Biochemist: What does the starting design look like, and how does it sit? The target is a bacterial hydrogenase maturation protease.

Target sequence: MIIIGIGNILQKDDGLGVYASSYLRENYTFSEELEIINGGVEGIHLYNLIEENNHIIILDCLQLNDAPASIYAIPAKEISGYGLNNGGAHEIGILQCMDMMELQGKEIPQAIVIGMVPKLVTFEFGLSQTLIDAFEGYISVVLQYLSKHGIASSKKEKFTPLQTIMNRAKDPSGVMI

Starting binder sequence: MSEKLKKLVKAAIIYGMYIKEASDTIYWIVKSGKDEYTLDWLKFFLKHLKKNVEFFNITVDRVLEVIEEEKQ

Folding the sequences together gives this model.
């Protein structure tokens, strides 16, 4: 099982998945080996990583017709990806990887998108206050999904606040694969 | 249209979406960048743009080949 945080952190709420993956990696330990990757905007370049895993959790914004900060857990193959240019489009790269695997006769992994509806997608660093306020709830949904699949979690003694993670992400070396 | 062709065309569309995103991000970096990381972000998104253009071209060539095969 692997967690991949995706999105463009230069586009405000579109950075959610990247911030969440860093937050989970820095602040939690898990009962099993769990790889947590900052996938950023890499898209097809995640192919080898996706091919090597049979269960994938994608953290991203989801541009759905619902209130900002609404949280969804949707199988990746159920995402209509082509129309998401206004934010949350990066799960499409995962779909592209799966299409390429099918063309090569390979088995497709189980993949789920755990996403939050953005408040604001514009060129700016950092989440909107709306998503900041909902962030703990978003993390809880991810941890509940892991628990449902047999992976327990514990907070680390040394805890890194979300604001610190967002500030560090302004340096490309801190968030890139 | 075959499933193979549909998937290849979809792949080309997705590379186009990444090309557009990279271009918009580069534009914003050039217009508004003013910190010590601006050139690092510019370099990153220029490389990302170049890579997606390369894969876009390859994919479109493959789509055109498959179209001709299916017309036969």
């Amino acid at each position: 099982m692997i967690i991949i945080g995706i999105g463009n952190i230069l586009q405000k709420d579109d950075g959610l998945g990247v911030y969440a993956s860093s937050y989970l990696r820095e602040n939690y330990t898990f009962s099993e080996e769990l790889e947590i990757i900052n996938g950023g905007v890499e898209g097809i370049h995640l192919y080898n990583l996706i091919e090597e895993n049979n269960h994938i959790i994608i953290l991203d914004c989801l541009q759905l017709n619902d209130a900002p900060a609404s949280i969804y857990a949707i199988p990746a193959k159920e995402i209509s990806g082509y129309g998401l240019n206004n934010g949350g489009a990066h799960e499409i790269g995962i779909l592209q990887c799966m299409d390429m695997m099918e063309l090569q006769g390979k088995e497709i992994p189980q993949a789920i998108v755990i996403g939050m509806v953005p408040k604001l997608v514009t060129f700016e660093f950092g989440l909107s206050q709306t998503l900041i306020d909902a962030f703990e709830g978003y993390i809880s949904v991810v941890l509940q999904y892991l628990s449902k699949h047999g992976i327990a979690s514990s907070k680390k003694e040394k805890f890194t606040p979300l604001q610190t993670i967002m500030n560090r992400a302004k340096d490309p070396s801190g968030v890139m694969i | 249209m075959s499933e193979k062709l549909k998937k290849l065309v979809k792949a080309a569309i997705i590379y186009g979406m990444y090309i557009k995103e990279a271009s918009d991000t580069i534009y914003w970096i050039v217009k508004s960048g003013k910190d010590e990381y601006t050139l690092d972000w510019l370099k990153f998104f220029l490389k990302h743009l170049k890579k997606n253009v390369e894969f876009f071209n390859i994919t479109v060539d493959r789509v055109l080949e498959v179209i001709e095969e299916e017309k036969q």

Structural biologist: It is a 72-residue minibinder that lays two helices against the target. The first runs from the target's Leu103 past Gln96 and His90 to Phe123. The second covers the target's Pro172, Val41 and His45, and both touch its Leu10. Every structure and outcome here is computed, with no experimental confirmation.

Biochemist: The first step is Lys4Arg. The binder's Lys4 rests on the target's Leu103. Does the binder attach better afterwards?

Structural biologist: No, it is predicted to attach about as before, so we keep the starting design. Arginine also rests on Leu103, probably because both side chains offer a long hydrocarbon stem.

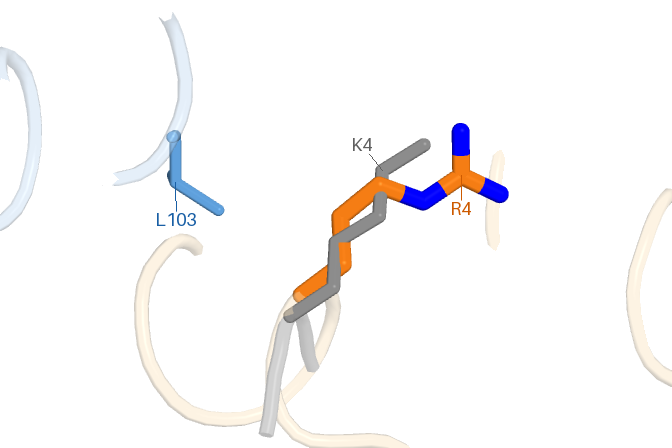
Lys4Arg beside the target's Leu103, with the old side chain gray, the new one orange and target residues blue. Dashes in these pictures mark polar contacts in a single prediction; a bond that most other predictions lack is treated as absent in the text.

Biochemist: The binder's Phe44 lies against the target's Val41 and Met176. Does Phe44Glu favour binding or disfavour it?

Structural biologist: The prediction strongly disfavours it, so it is dropped. No reliable bound arrangement emerges. Presumably a charged carboxylate is a poor substitute for a ring between greasy side chains.

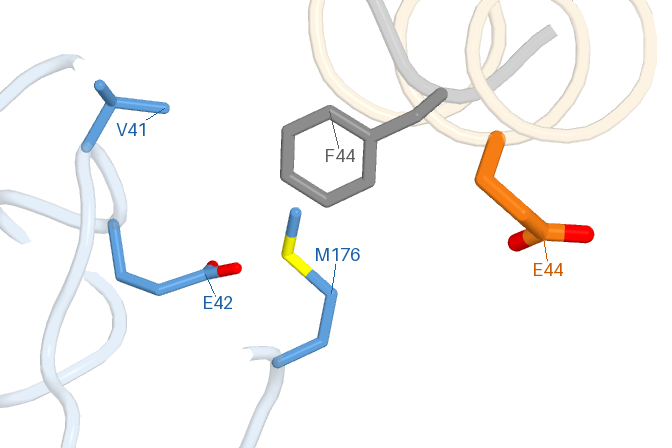
Phe44Glu, overlaid on the earlier design's pose, near the target's Val41, Glu42 and Met176.

Biochemist: In Lys10Arg/Ile29Tyr, the binder's lysine only grazes the target's Asp99, and its isoleucine touches the target's Leu10. Would one anticipate a drop in predicted binding?

Structural biologist: Yes, predicted binding is weaker, and we keep neither. Arg10 forms a salt bridge with Asp99 and touches the target's Tyr82, while Tyr29 meets the target's Phe123 instead of Leu10. The binder's Asp24, Thr25 and Trp28 each lose packing. The bulky tyrosine may disturb that patch, but the two effects cannot be separated.

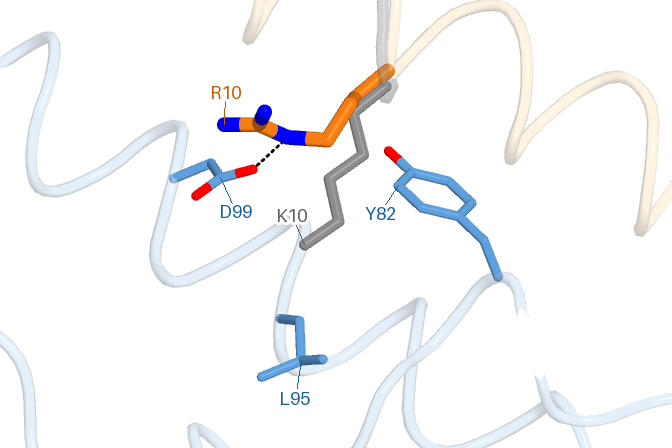
Lys10Arg with the target's Tyr82, Leu95 and Asp99.

Biochemist: Next is Ala11Val/Lys20Phe. The binder's Ala11 touches the target's Gln96, with a backbone hydrogen bond, and Lys20 has no steady partner. Should I worry about binding?

Structural biologist: No, the pair seems to leave predicted binding alone and is not kept. Val11 reaches the target's Met100 as well as Gln96 but lacks the hydrogen bond, and Phe20 finds no partner. The gains and losses may simply cancel.

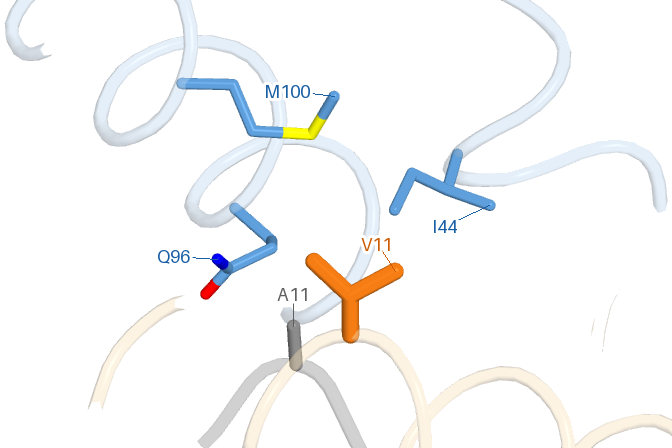
Ala11Val with the target's Ile44, Gln96 and Met100.

Biochemist: The binder's Arg62, on the second helix, makes no lasting contact with the target. Is Arg62Glu likely to make it stickier?

Structural biologist: Yes, it is predicted to be stickier, and this becomes the best design so far. Glu62 has no partner either, so its contacts don't explain the gain. Elsewhere, the binder's Lys7 and Lys10 pick up the target's Gln96, and its Ile14 meets the target's Gly93. The charge reversal may act indirectly.

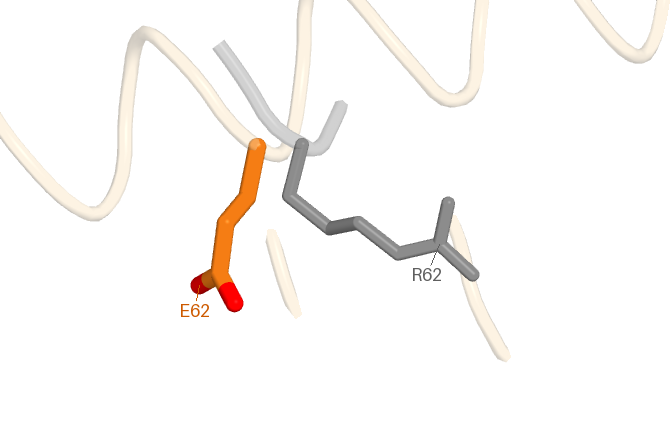
Arg62Glu, with no target residue close enough to be drawn.

Biochemist: On that new background, take Tyr37Lys. The binder's tyrosine lies across the target's Lys170, Asp171 and Pro172. Does it attach better?

Structural biologist: No, it is predicted to attach far less well, so tyrosine stays. Lysine makes a salt bridge with Asp171 but lets go of both neighbours. An exposed charge pair probably cannot replace a broad ring lying on the surface.

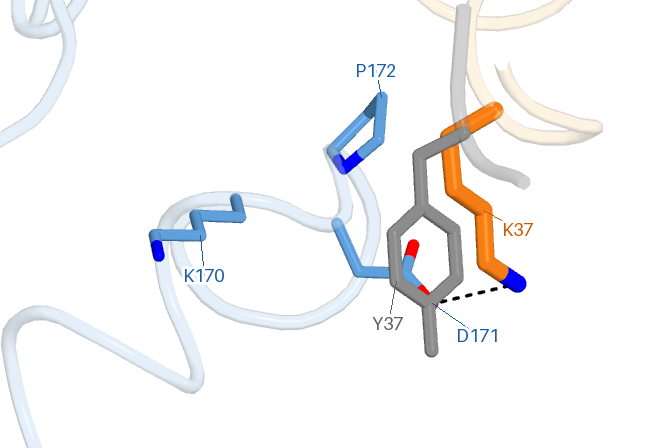
Tyr37Lys with the target's Lys170, Asp171 and Pro172.

Biochemist: The binder's Lys7 touches the target's Gln96, Asp99 and Leu103 and pairs with its Glu102. The binder's Glu21 hydrogen-bonds to the target's His90, near the like charge of Asp14. Does Lys7Glu/Glu21Ala favour binding?

Structural biologist: It disfavours predicted binding, and both are dropped. Glu7 hydrogen-bonds to Gln96 but loses the salt bridge and sits near the negative Asp99. Ala21 makes no steady contact. Either could outweigh any relief of repulsion from Asp14.

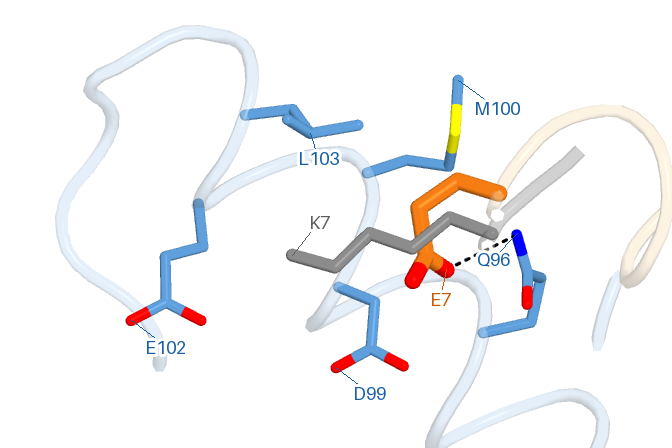
Lys7Glu with the target's Gln96, Asp99, Glu102 and Leu103.

Biochemist: Phe44Pro returns to the binder's ring on the target's Val41 and Met176. Is it expected to bind less well than the best design so far?

Structural biologist: Yes, it is predicted to bind much less well, so Phe44 stays. Proline just brushes Met176, and the binder's Tyr37 loses the target's Pro172. Proline probably both underfills the site and strains the helix, since it lacks a backbone NH.

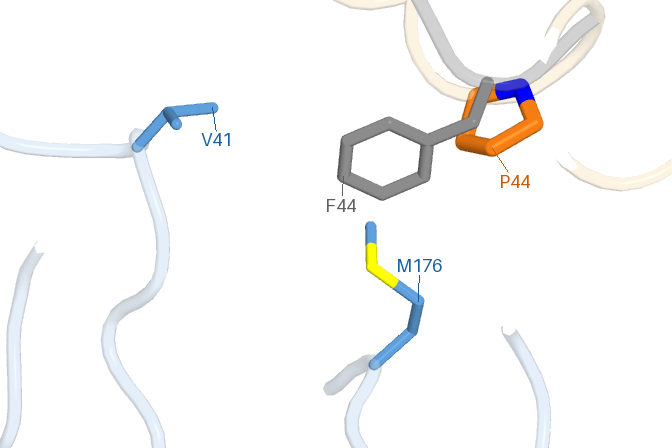
Phe44Pro with the target's Val41 and Met176.

Biochemist: The binder's Tyr18 touches the target's Gly43, Ile44, Ala89 and His90, hydrogen-bonding to the backbone of Ile44 and Ala89. Its Glu21 still bonds to His90. Is Tyr18Phe/Glu21Leu cause for concern?

Structural biologist: Yes, binding is predicted to worsen sharply, and we discard it. Phe18 lies on the target's Val41 and Gly43, and Leu21 on its Asn8. Neither makes the old hydrogen bonds, which suggests this region wants polar groups, though neither mutation is isolated.

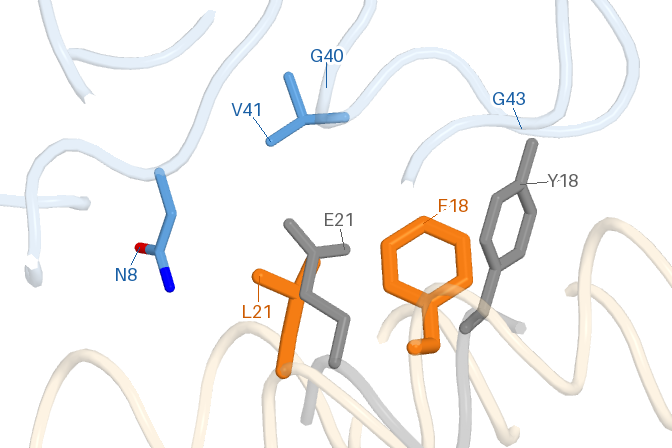
Tyr18Phe/Glu21Leu, with the old binder overlaid on the new pose, near the target's Asn8, Gly40, Val41 and Gly43.

Biochemist: Ile14Tyr/Glu21Phe changes that glutamate again, along with the binder's isoleucine that nestles among the target's Ile44, Ile92, Gly93 and Gln96. Likely stickier?

Structural biologist: No, it is predicted to be far less sticky, so it is set aside. The prediction yields no trustworthy placement of the binder. Tyrosine may be too large for that niche, and phenylalanine cannot keep the hydrogen bond to the target's His90.

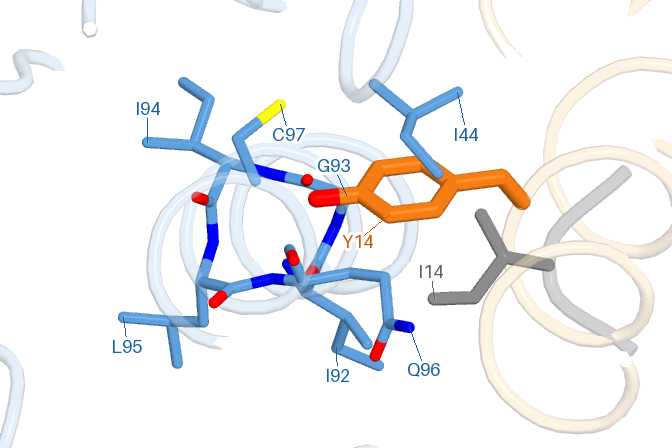
Ile14Tyr, overlaid on the earlier design's pose, with the target's Ile44, Ile92, Gly93 and Gln96.

Biochemist: The binder's Lys4 rests on the target's Leu103, and its Trp28 on the target's Phe123. After Lys4Tyr/Trp28Phe, does it attach better?

Structural biologist: No, it is predicted to attach much less well, and neither is kept. Both new rings retain the old partners, so the local contacts don't explain the drop. Farther away, the binder's Tyr37 loses the target's Pro172 and its Asn52 loses the target's His45, perhaps reflecting a shift in seating.

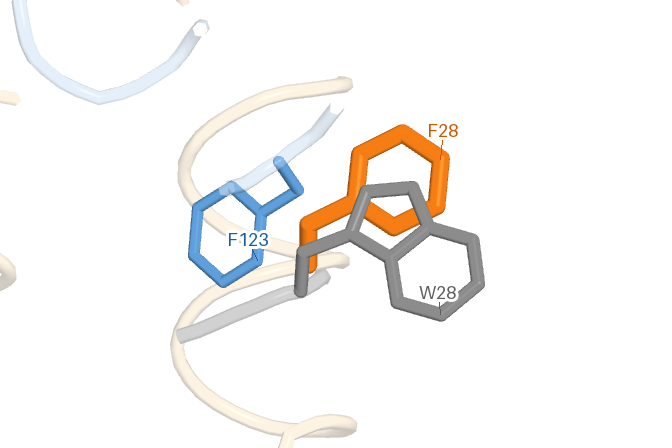
Trp28Phe with the target's Phe123.

Biochemist: Lys4Met/Ser32Glu changes the same lysine, plus a binder serine touching the target's Phe123. Does that favour binding or disfavour it?

Structural biologist: Neither, going by the prediction, so the best design so far stands. Met4 hardly reaches the target's Leu103, and Glu32 has no steady partner. These two peripheral contacts seem dispensable.

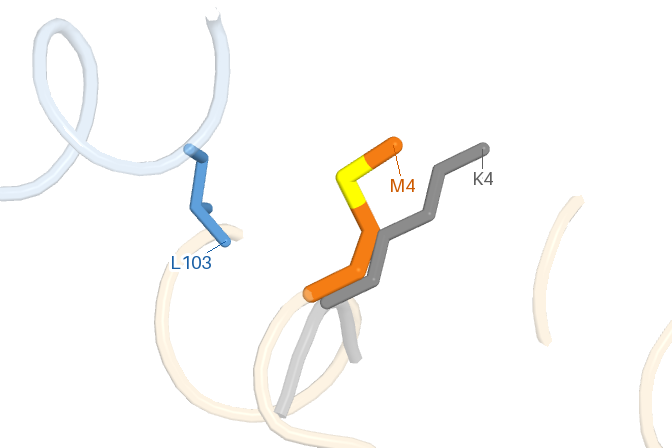
Lys4Met with the target's Leu103.

Biochemist: The binder's Lys10 now touches the target's Gln96 and forms a salt bridge with its Asp99. The binder's Lys51 pairs with the target's Glu42 and leans on its His45. Would one anticipate Lys10Leu/Lys51Glu to lower predicted binding?

Structural biologist: Yes, predicted binding is far weaker, so both lysines stay. Leu10 on the binder finds no partner, and Glu51 only skims His45. Losing both salt bridges to an acidic surface is a plausible cause, though their shares are unknown.

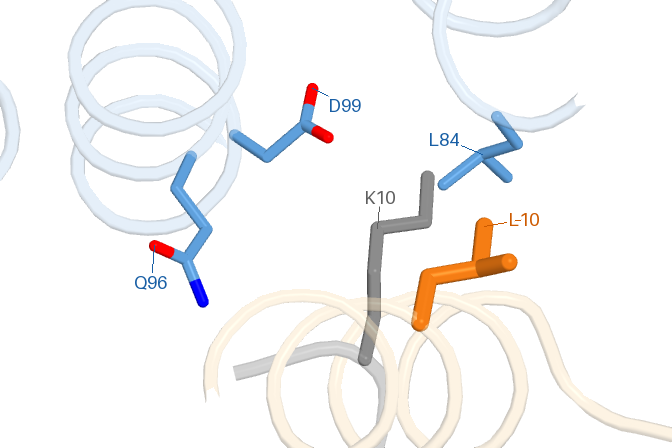
Lys10Leu with the target's Leu84, Gln96 and Asp99.

Biochemist: Tyr37Asp/Phe44Ile replaces the binder's rings on the target's Lys170 to Pro172 and on its Val41 and Met176. Should I worry about binding?

Structural biologist: Yes, it is predicted to worsen, and the rings stay. Asp37 touches Pro172 but sits near the target's negative Asp171, while Ile44 on the binder moves to the target's Pro172 and Ile177. The drop is smaller than for the earlier single mutations here, perhaps because some packing survives at both positions.

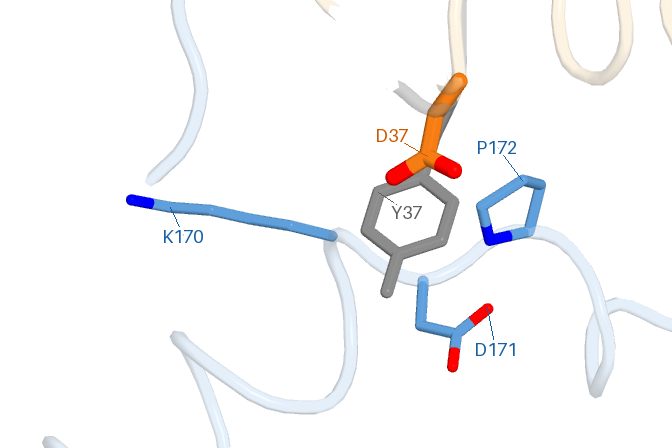
Tyr37Asp with the target's Lys170, Asp171 and Pro172.

Biochemist: The binder's Ala11 is now only lightly in contact with the target's Ile44 and Gln96, and its Ile29 touches the target's Leu10 and Phe123. Is Ala11Thr/Ile29Leu likely to make it stickier?

Structural biologist: Yes, stickier in the prediction, and both join Glu62 in the best design so far. Thr11 hydrogen-bonds to Gln96, and Leu29 stays on Leu10. Threonine offers a hydroxyl that the similarly sized valine lacked, which may help, but leucine could contribute too.

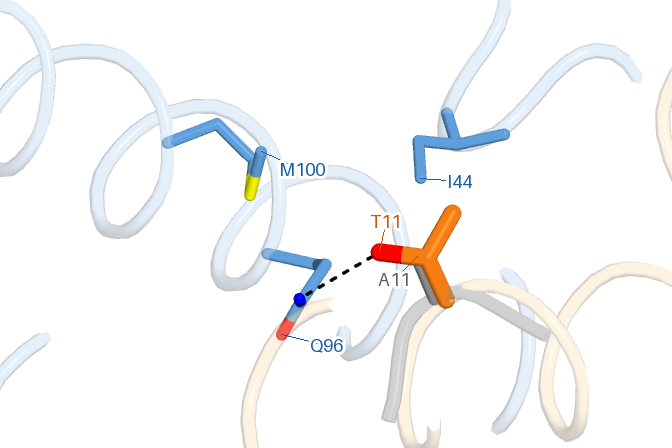
Ala11Thr with the target's Ile44, Gln96 and Met100.

Biochemist: From there, take Ile14Lys. The binder's isoleucine still sits among the target's Ile44, Ile92, Gly93 and Gln96. Does it attach better?

Structural biologist: No, it is predicted to attach less well, so isoleucine stays. Lysine keeps only Ile44, and the binder's Lys7, Lys10 and Thr11 all lose their links to Gln96. A compact hydrophobic side chain probably seats this stretch of helix best.

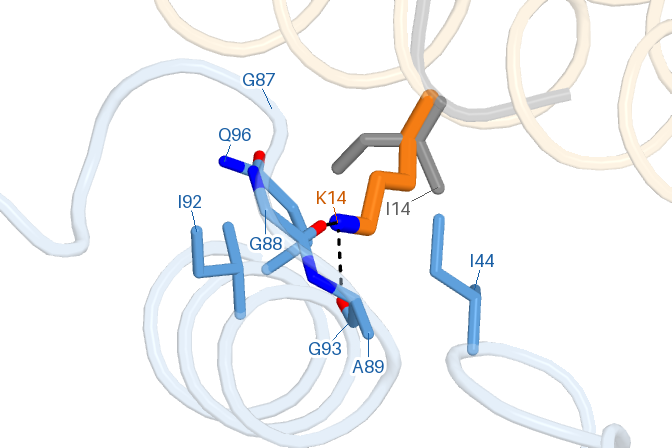
Ile14Lys with the target's Ile44, Ile92, Gly93 and Gln96.

Biochemist: The binder's Phe55 lies against the target's His45. Does Phe55Tyr favour binding or disfavour it?

Structural biologist: Neither, the prediction suggests, so phenylalanine stays. Tyrosine keeps the same contact, and its hydroxyl apparently adds nothing.

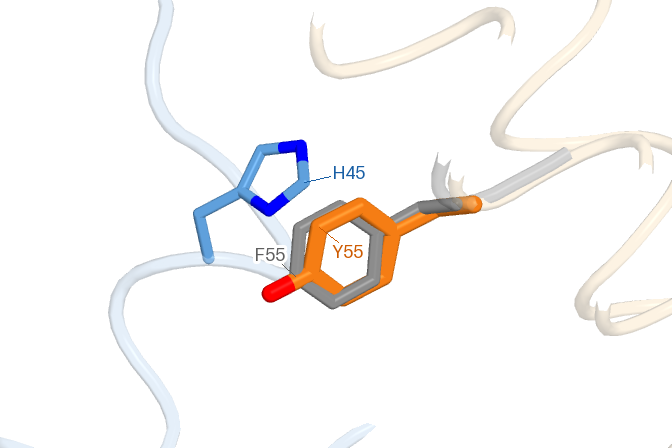
Phe55Tyr with the target's His45.

Biochemist: So which design is best overall?

Structural biologist: The one carrying Ala11Thr/Ile29Leu/Arg62Glu. It is predicted to bind far better than the start, with a confidently modelled interface.

Final binder sequence: MSEKLKKLVKTAIIYGMYIKEASDTIYWLVKSGKDEYTLDWLKFFLKHLKKNVEFFNITVDEVLEVIEEEKQ

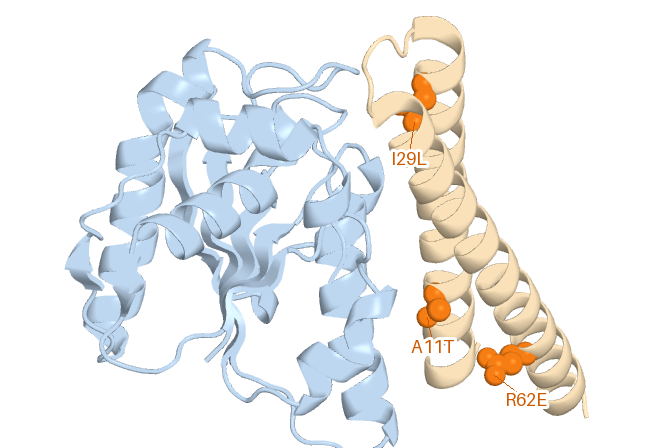
The whole final complex, with the target pale blue, the binder pale orange and the side chains that differ from the start as orange spheres.

Biochemist: What does this target want from a binder?

Structural biologist: The predictions favour aromatic rings at binder positions 37 and 44, covering the target's Pro172 region and its Val41 and Met176, and a compact hydrophobic residue at 14. Single mutations support those choices. The binder's Trp41 also packs widely around the target's Leu10 and Phe125, though it was never varied.

From paired mutations, and so less certainly, they favour hydrogen-bonding side chains at binder positions 11, 18 and 21, lysines at 7, 10 and 51 facing the target's acidic residues, tryptophan at 28 and an aliphatic residue at 29. Glutamate at 62 is favoured for unclear reasons, while 4 and 55 tolerate some change.

They argue against charge in the hydrophobic sites, proline at 44, large rings at 14 or 29, and trading broad packing for a single salt bridge.